# Shaping a minibinder against a Fibrobacter hydrolase

The target was a HAD-superfamily hydrolase (subfamily IA, variant 3) from Fibrobacter, possibly one domain of the full protein. Its binding site combined helical surfaces with neighboring loops.

Target sequence: MLKNYIFDLGGVLLDIRMKNAYERFVALGLPPAELEPGGSVYKLMEDYQLGYVTTAEFCQQVAGKCISNARCAANVFARSAAAPTTPRDIEEAWNSICLGVADRKLQALRRLRKTEGVASVSLLSNTNELHWECCCQNWFNANGNKLEDFFDKIFLSQELHLQKPDPEIFKTAIRELGASPAETIFLDDSPVNTAAAAACGLQTLTVTADIDWVEALGI

Starting minibinder, 89 residues: SEEEQLEEIKRLARKLKKKAEKAMEEKPDDPELQEAMEGIVEIISNTLKVAGNPSFMKELMQGQINVLREFLPGDEEDLKEIEEEIAKV

Co-folded model of the target and the binder:
């Protein structure tokens, strides 16, 4: 009998399009090479996910790598004069990744938490401060929703300084929940992450375009 | 189709890039024009590498047209035509 449910955020609860940020960063004057493996913004995004740089540092450093001819980018964002790319421009572009959390998923989490025999529902995400705040403001704490309606515990990479597929993040979550791994299911859209969780003794469900977890869990 | 829309907006973006490049060739001693046109060329060149959203590309190209209008008042008729083609995408 499964007692504990741990959900990924992106690709499971939150619809995302990573390319939105890349297109917007480049339109703001960021050289595309910075976004590739080995590029400085690529490295910066990794550090931001682990909480090693602040939101201010992330936005300032990305803006600082944008070319000085950001005049063209200013017109895209409805600015009438030539202006350098700002940290606020970066924040807005970065948050464009977050497309939304469907209401049916939110209601499914509510039903799951009220289900007989369910001990906990938790979130475990490789994310960052901006995206997490965006999700809370727009979906989990909006329209009469409260974050505590959906989750008993929340495990975020930027707060733990750990990320999937590192086994330590799964071990930390299990320890904090006081949970048996064999009675805990982890749902993620990444086979690498579900394989890592399974190696830690968790039950898993890899979410794909063809596998709707609301239906798969029967809720 | 969205793929057809994306290819059409990319074609129009390349027309705007060429217009900026031509302006740079015609007015080599105008440093403000050189800087603005170099910016347009760089932004279009880089965004063509990552473009996947026709709606976003249309907004971006309108921004380039606005800059081109500022520096190339003699080209208003051509810019208006391109602007109308973008709107139809």
């Amino acid at each position: 009998m499964l007692k504990n449910y741990i959900f990924d955020l992106g690709g499971v609860l939150l619809d995302i399009r990573m390319k939105n940020a890349y297109e917007r960063f480049v339109a703001l004057g960021l050289p595309p090479a910075e976004l590739e493996p080995g590029g400085s913004v690529y490295k910066l995004m990794e550090d931001y996910q682990l909480g090693y740089v602040t939101t201010a540092e992330f936005c300032q450093q990305v803006a600082g790598k944008c070319i000085s001819n950001a005049r063209c980018a200013a017109n895209v964002f409805a600015r009438s004069a030539a202006a350098p790319t700002t940290p606020r421009d970066i924040e807005e572009a970065w948050n464009s990744i977050c497309l939304g959390v469907a209401d049916r998923k939110l209601q499914a989490l509510r039903r799951l938490r009220k289900t007989e025999g369910v001990a906990s529902v938790s979130l475990l995400s490789n994310t960052n401060e901006l995206h997490w705040e965006c999700c809370c403001q727009n979906w989990f704490n909006a329209n009469g929703n409260k974050l505590e309606d959906f989750f008993d515990k929340i495990f975020l990479s930027q707060e733990l300084h750990l990320q999937k597929p590192d086994p330590e993040i799964f071990k930390t979550a299990i320890r904090e929940l006081g949970a048996s791994p064999a009675e805990t299911i982890f749902l993620d859209d990444s086979p690498v992450n579900t394989a890592a969780a399974a190696a830690c003794g968790l039950q898993t469900l890899t979410v794909t375009a063809d596998i709707d977890w609301v239906e798969a869990l029967g809720i | 189709s969205e793929e057809e829309q994306l290819e059409e907006i990319k074609r129009l973006a390349r027309k705007l890039k060429k217009k900026a490049e031509k302006a740079m060739e015609e007015k080599p001693d105008d440093p403000e024009l050189q800087e603005a046109m170099e910016g347009i060329v760089e932004i279009i060149s880089n965004t063509l590498k990552v473009a996947g959203n026709p709606s976003f590309m249309k907004e971006l190209m309108q921004g380039q047209i606005n800059v081109l209008r500022e520096f190339l008042p003699g080209d208003e008729e051509d810019l208006k035509e391109i602007e109308e083609e973008i709107a139809k995408v």

The binder approached with helix 2, helix 3 and the loop between them, covering the target's helix from Glu23 to Ala27, nearby Pro32, and a stretch from Ile67 to Val76. All structures and binding outcomes were computed rather than measured. Each candidate was made from the parent sequence, the best design up to that point, and compared with it.

## The faces of helices 2 and 3

With E35R/I43S/F56S in place, the binder was predicted to bind far worse. Binder Glu35 had only grazed target Asn69, but Ile43 had rested on target Cys72, and Phe56 on target Glu23, Arg24 and Ala27. The candidate could not be placed reliably. Trading two hydrophobic side chains for serines was a likely cause, though no swap could be singled out.

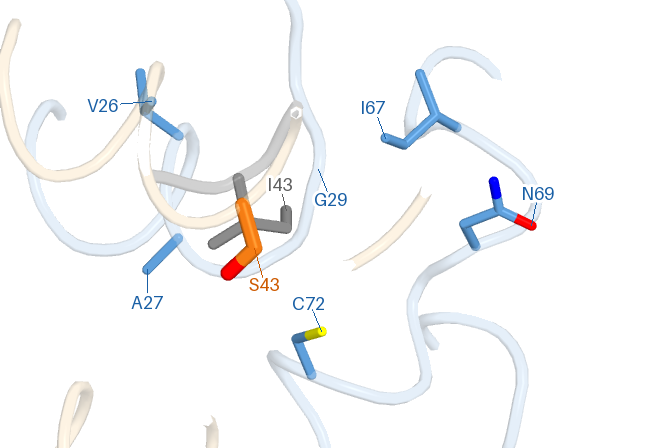
I43S overlaid on the parent pose near target Ala27, Ile67 and Cys72, with the old side chain gray, the new one orange and target residues blue. Dashes in these pictures mark polar contacts in a single prediction; the discussion ignores those that don't recur across predictions.

Once N66Q was made, the predicted interaction was essentially preserved. Binder Asn66, in helix 3, had no consistent target contact, and the longer glutamine merely brushed target Asn75. The swap was not kept.

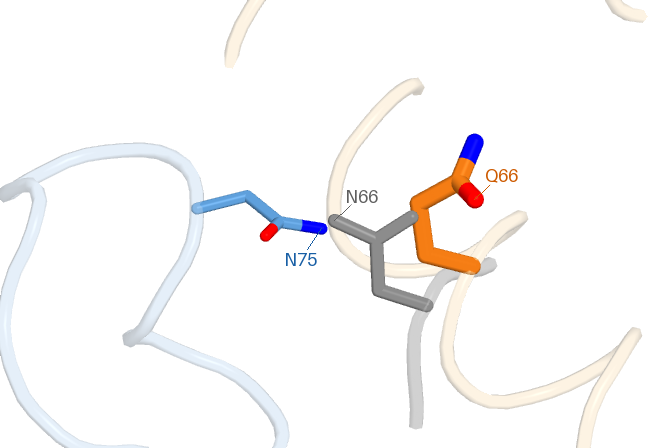
N66Q beside target Asn75.

Modelling F71Q suggested about unchanged binding. Binder Phe71, also in helix 3, had just skimmed target Arg71, and glutamine made no lasting contact. The ring apparently contributed little, and the parent sequence stayed.

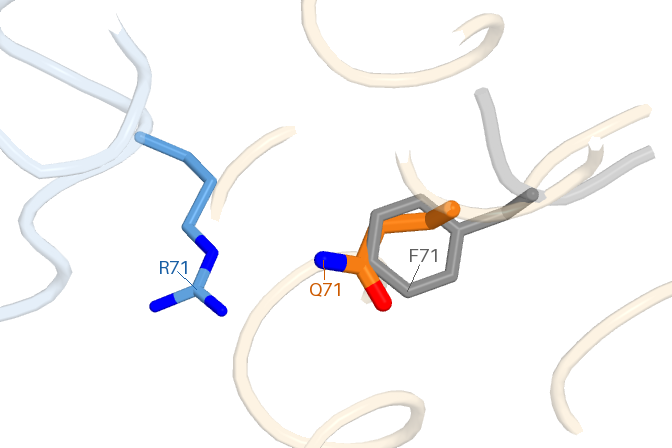
F71Q beside target Arg71.

Predicted binding after I43F was much weaker. Binder Ile43, in helix 2, had packed against target Cys72, whereas phenylalanine gave no trustworthy pose. Both are hydrophobic, so the broad, rigid ring probably did not fit the space available.

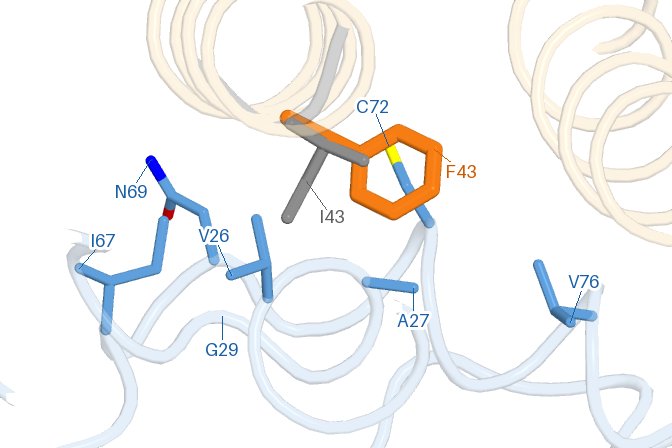
I43F overlaid on the parent pose among target Ala27, Ile67, Cys72 and Val76.

Computationally, the binder carrying V50A bound far less favorably than the parent sequence. Binder Val50, near the end of helix 2, had lain against target Glu23 and Val26. With alanine, no dependable complex emerged, suggesting that valine's two methyl groups supplied essential packing.

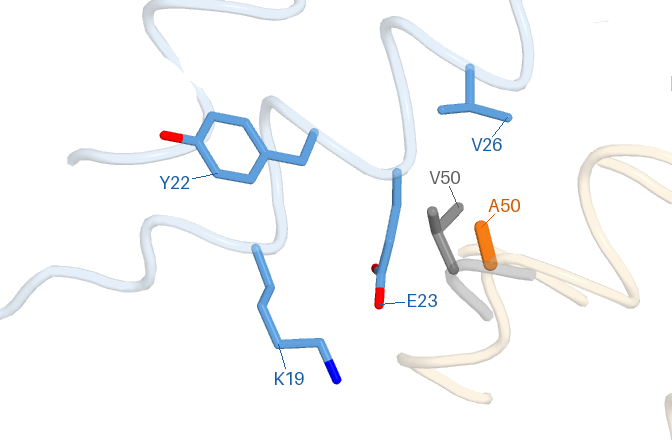
V50A near target Tyr22, Glu23 and Val26.

Against the parent sequence, E35Q likely tied on predicted binding. Binder position 35, in helix 2, lost its faint contact with target Asn69, while binder Asn53 gained a backbone hydrogen bond to target Glu23. The charge seemed dispensable here, but the swap was not adopted.

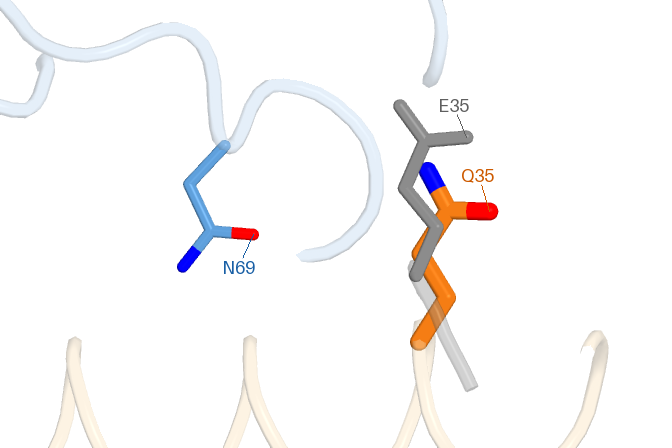
E35Q beside target Asn69.

## Around target Glu23

With N53D in place, the binder was predicted to bind better, and this became the parent sequence. Binder Asn53, in the loop, had made only glancing contact with target Arg17 and Glu23. Asp53 formed a backbone hydrogen bond to Glu23, despite bringing two negative charges together. That bond had also appeared with E35Q, without benefit, so it hardly explained the gain alone. Nearby target arginines may have favored the acid.

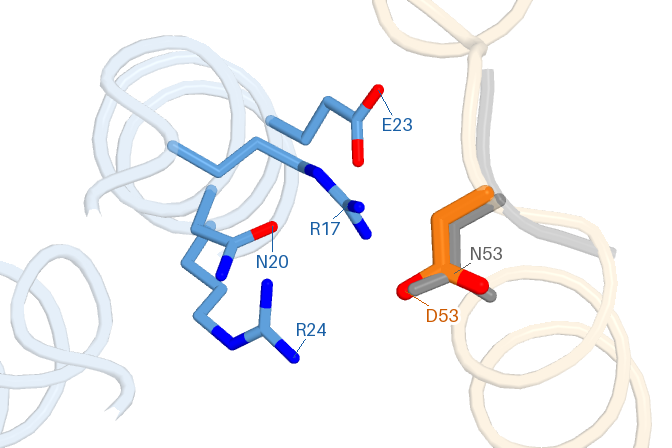
N53D among target Arg17, Asn20, Glu23 and Arg24.

Once F56L was made, the modelled interaction was undermined. In this parent, binder Phe56 in helix 3 spanned target Glu23, Arg24, Ala27 and Val76. Leucine reached only the first two, and the bond from binder Asp53 to target Glu23 disappeared. The flat ring seemed to cover this patch better, and it was retained.

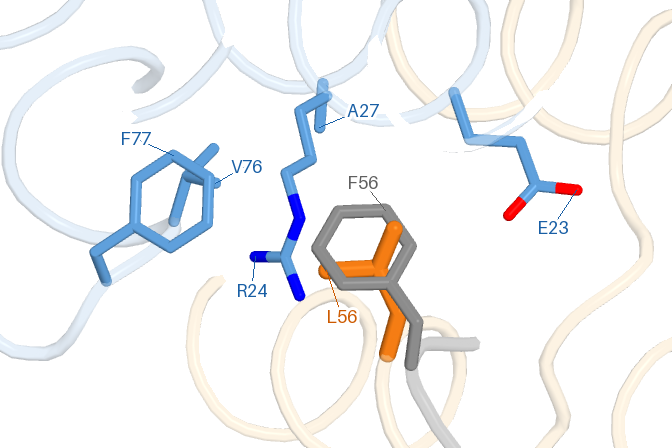
F56L near target Glu23, Arg24, Ala27 and Val76.

## Along helix 2

Modelling P31E/L48I suggested better binding, and both swaps were carried forward. Neither binder position touched the target consistently, before or after. Elsewhere, binder Glu35 settled against target Asn69 and binder Ile43 against target Ala27, although the Asp53 backbone bond was lost. Helix 2 may have seated differently, but the two swaps' contributions could not be separated.

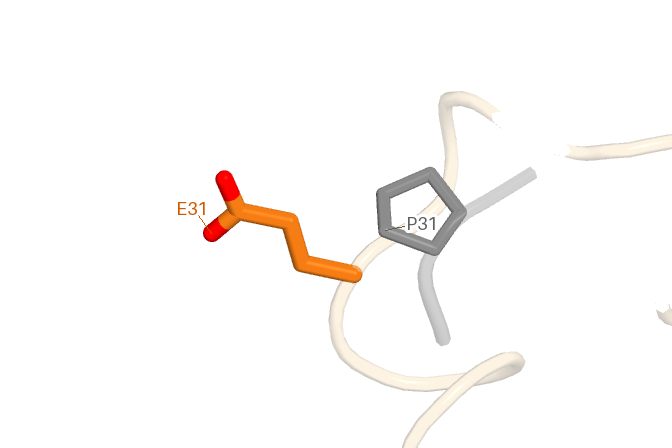
P31E, with no target residue close enough to be drawn.

Predicted binding after T47S was stronger, and the candidate became the parent sequence. Binder Thr47 had pressed on target Val26 and Ala27, which serine scarcely touched, and binder Asp53 regained its backbone bond to target Glu23. Removing a methyl group perhaps let the loop settle more comfortably, more than repaying the lost packing.

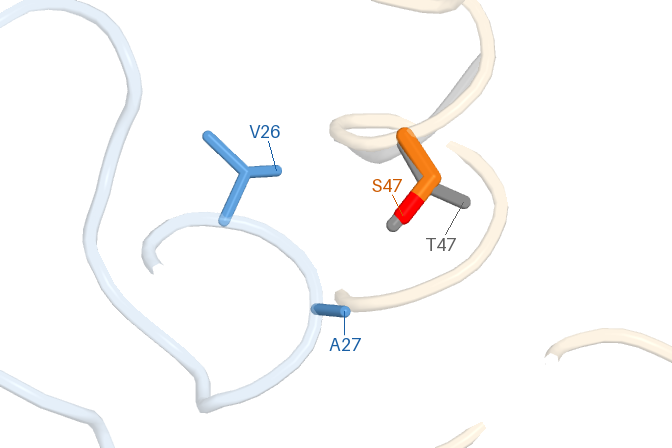
T47S facing target Val26 and Ala27.

Computationally, the binder carrying E38H/N46I compared very unfavorably with the parent sequence. Binder Glu38 had lightly touched target Asn69, and binder Asn46 had rested on target Pro32. The candidate had no reliable pose. A branched isoleucine might have crowded the proline, but the histidine could also have been responsible.

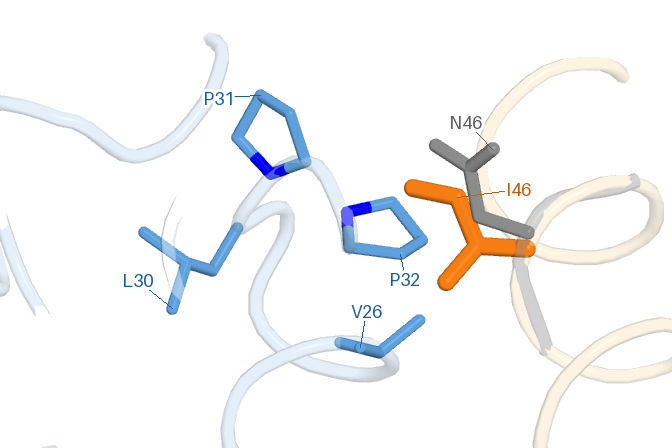
N46I overlaid on the parent pose near target Val26, Pro31 and Pro32.

## Across both helices and the connecting loop

Against the parent sequence, S47Q/F56D likely lost on predicted binding by a wide margin. Binder Ser47 had sat just off target Val26 and Ala27, while binder Phe56 had covered target Glu23, Arg24, Ala27 and Val76. No convincing complex was found. Glutamine added bulk where less had helped, and aspartate replaced a ring with a charge beside target Glu23. Either could have done the damage.

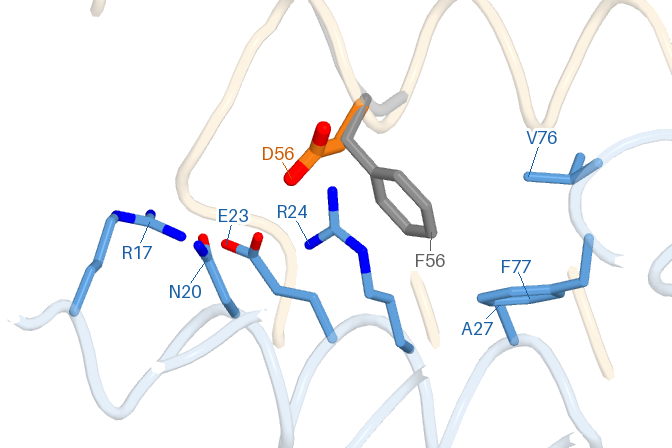
F56D overlaid on the parent pose near target Glu23, Arg24, Ala27 and Val76.

With E70T in place, the binder was expected to bind about the same. Binder Glu70, in helix 3, had formed a salt bridge with target Arg71, whereas threonine had no persistent contact. The bridge apparently added little, as is common for ion pairs exposed to water. The parent sequence was kept.

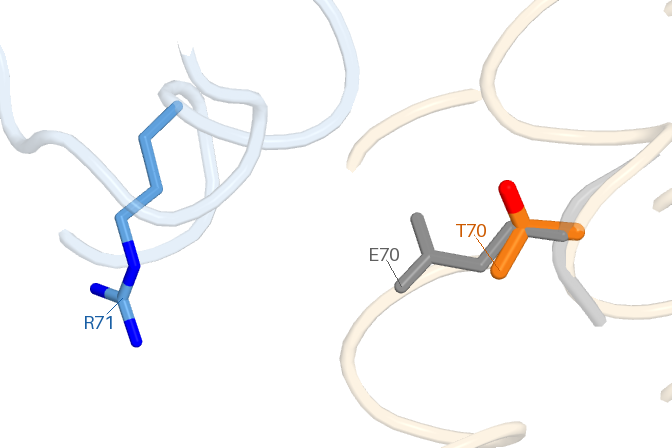
E70T beside target Arg71.

Once V50L was made, the predicted interaction was severely undermined. Binder Leu50 packed on target Tyr22 and Val26 instead of Glu23 and Val26. Binder Ala51 and Gly52 gained backbone hydrogen bonds to target Lys19 and Arg17, respectively, and binder Asn46 reached target Val26, but binder Gln64 left target Cys72. The longer side chain probably displaced the binder. Together with V50A, this pointed to a space sized for valine.

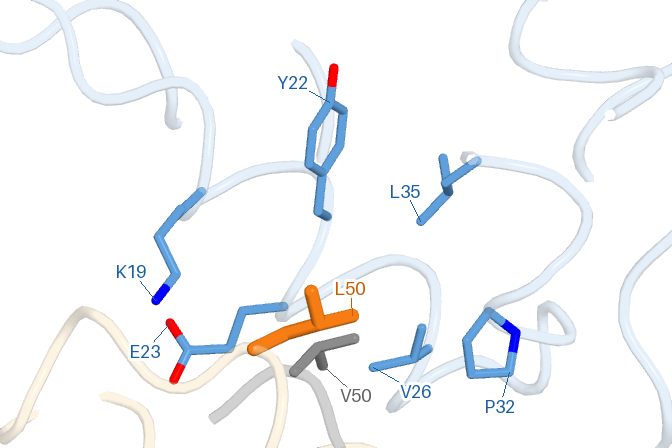
V50L among target Lys19, Tyr22, Glu23 and Val26.

Modelling S1G/I40L/G52S suggested better binding, and all three swaps were carried forward. Binder positions 1, at the amino terminus, and 40, in helix 2, remained without regular target contacts. In the loop, binder Gly52 had offered a backbone hydrogen bond to target Glu23. Ser52 bonded to both target Arg17 and Glu23, through backbone and side chain, and binder Ile43 gained contact with target Gly29. The new hydroxyl was an appealing explanation, though it was never tested alone.

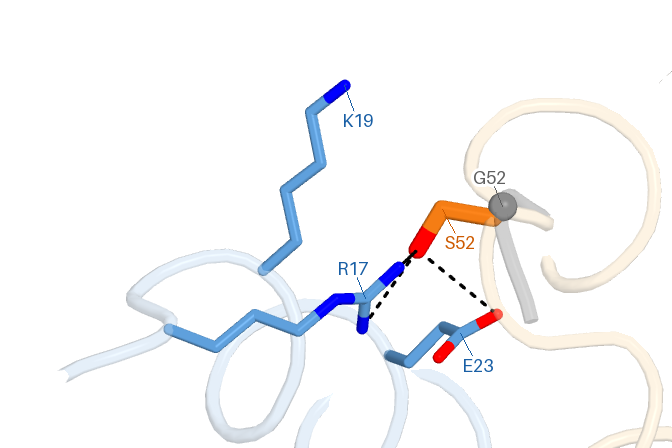
G52S near target Arg17, Lys19 and Glu23.

Predicted binding after E70K was weaker, so glutamate stayed. In this parent, binder Glu70 had no stable target contact, nor did lysine, but binder Glu35 lost a backbone hydrogen bond to target Asn69. Direct contacts did not explain the effect. Since neutral threonine had been tolerated, repulsion between lysine and target Arg71 was one possibility.

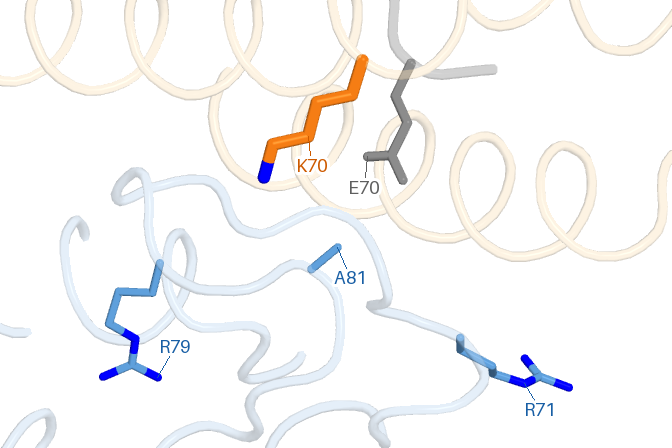
E70K near target Arg71 and Arg79.

Computationally, the binder carrying E35Q/F56W bound less favorably than the parent sequence, and neither swap was kept. Binder Gln35 preserved the backbone bond to target Asn69 but lost glutamate's packing there. Binder Trp56 still met target Glu23 and Arg24, but exchanged Ala27 for Val76 and Phe77. E35Q alone had been neutral, which cast suspicion on the larger ring, although that test preceded the closer contact with target Asn69.

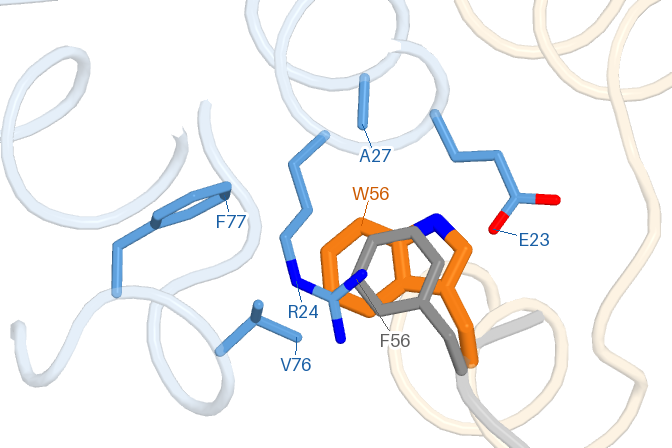
F56W among target Glu23, Arg24, Ala27, Val76 and Phe77.

## The whole interface

The best design carried S1G/P31E/I40L/T47S/L48I/G52S/N53D. It had a confidently modelled interface and was predicted to bind far better than the starting design.

Final sequence: GEEEQLEEIKRLARKLKKKAEKAMEEKPDDEELQEAMEGLVEIISNSIKVASDPSFMKELMQGQINVLREFLPGDEEDLKEIEEEIAKV

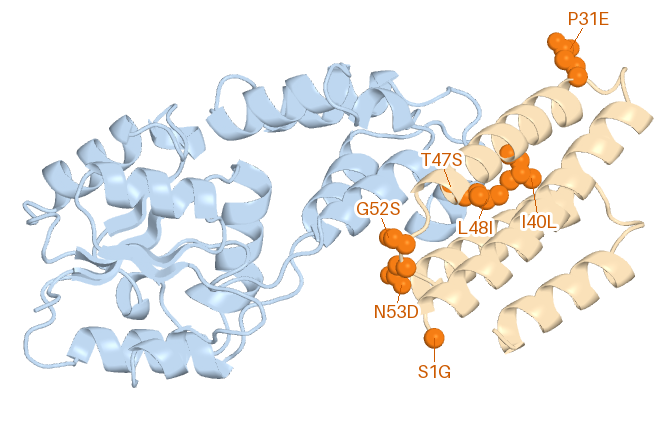
The final complex, with the target pale blue, the binder pale orange and side chains that differ from the start as orange spheres.

The predictions favored closely fitted hydrophobic side chains at three binder positions. Ile43 sat against target Ala27, Gly29, Ile67 and Ala70; Val50 against target Glu23, Val26 and Pro32; and Phe56 against target Glu23, Arg24 and Ala27. Around them, binder Glu35, Glu42, Asn46, Leu60, Gln64 and Val67 met target Asn69, Ile67, Pro32, Ala27, Cys72 and Arg71, respectively.

They also favored a small serine at binder position 47 and a polar loop, with Asp53 and a hydrogen-bonding Ser52 addressing the region of target Arg17 and Glu23. Binder positions 66 and 71 tolerated glutamine. The changes they argued against were an aromatic ring at binder position 43, a smaller or larger side chain at 50, replacement of phenylalanine at 56, and a positive charge at 70.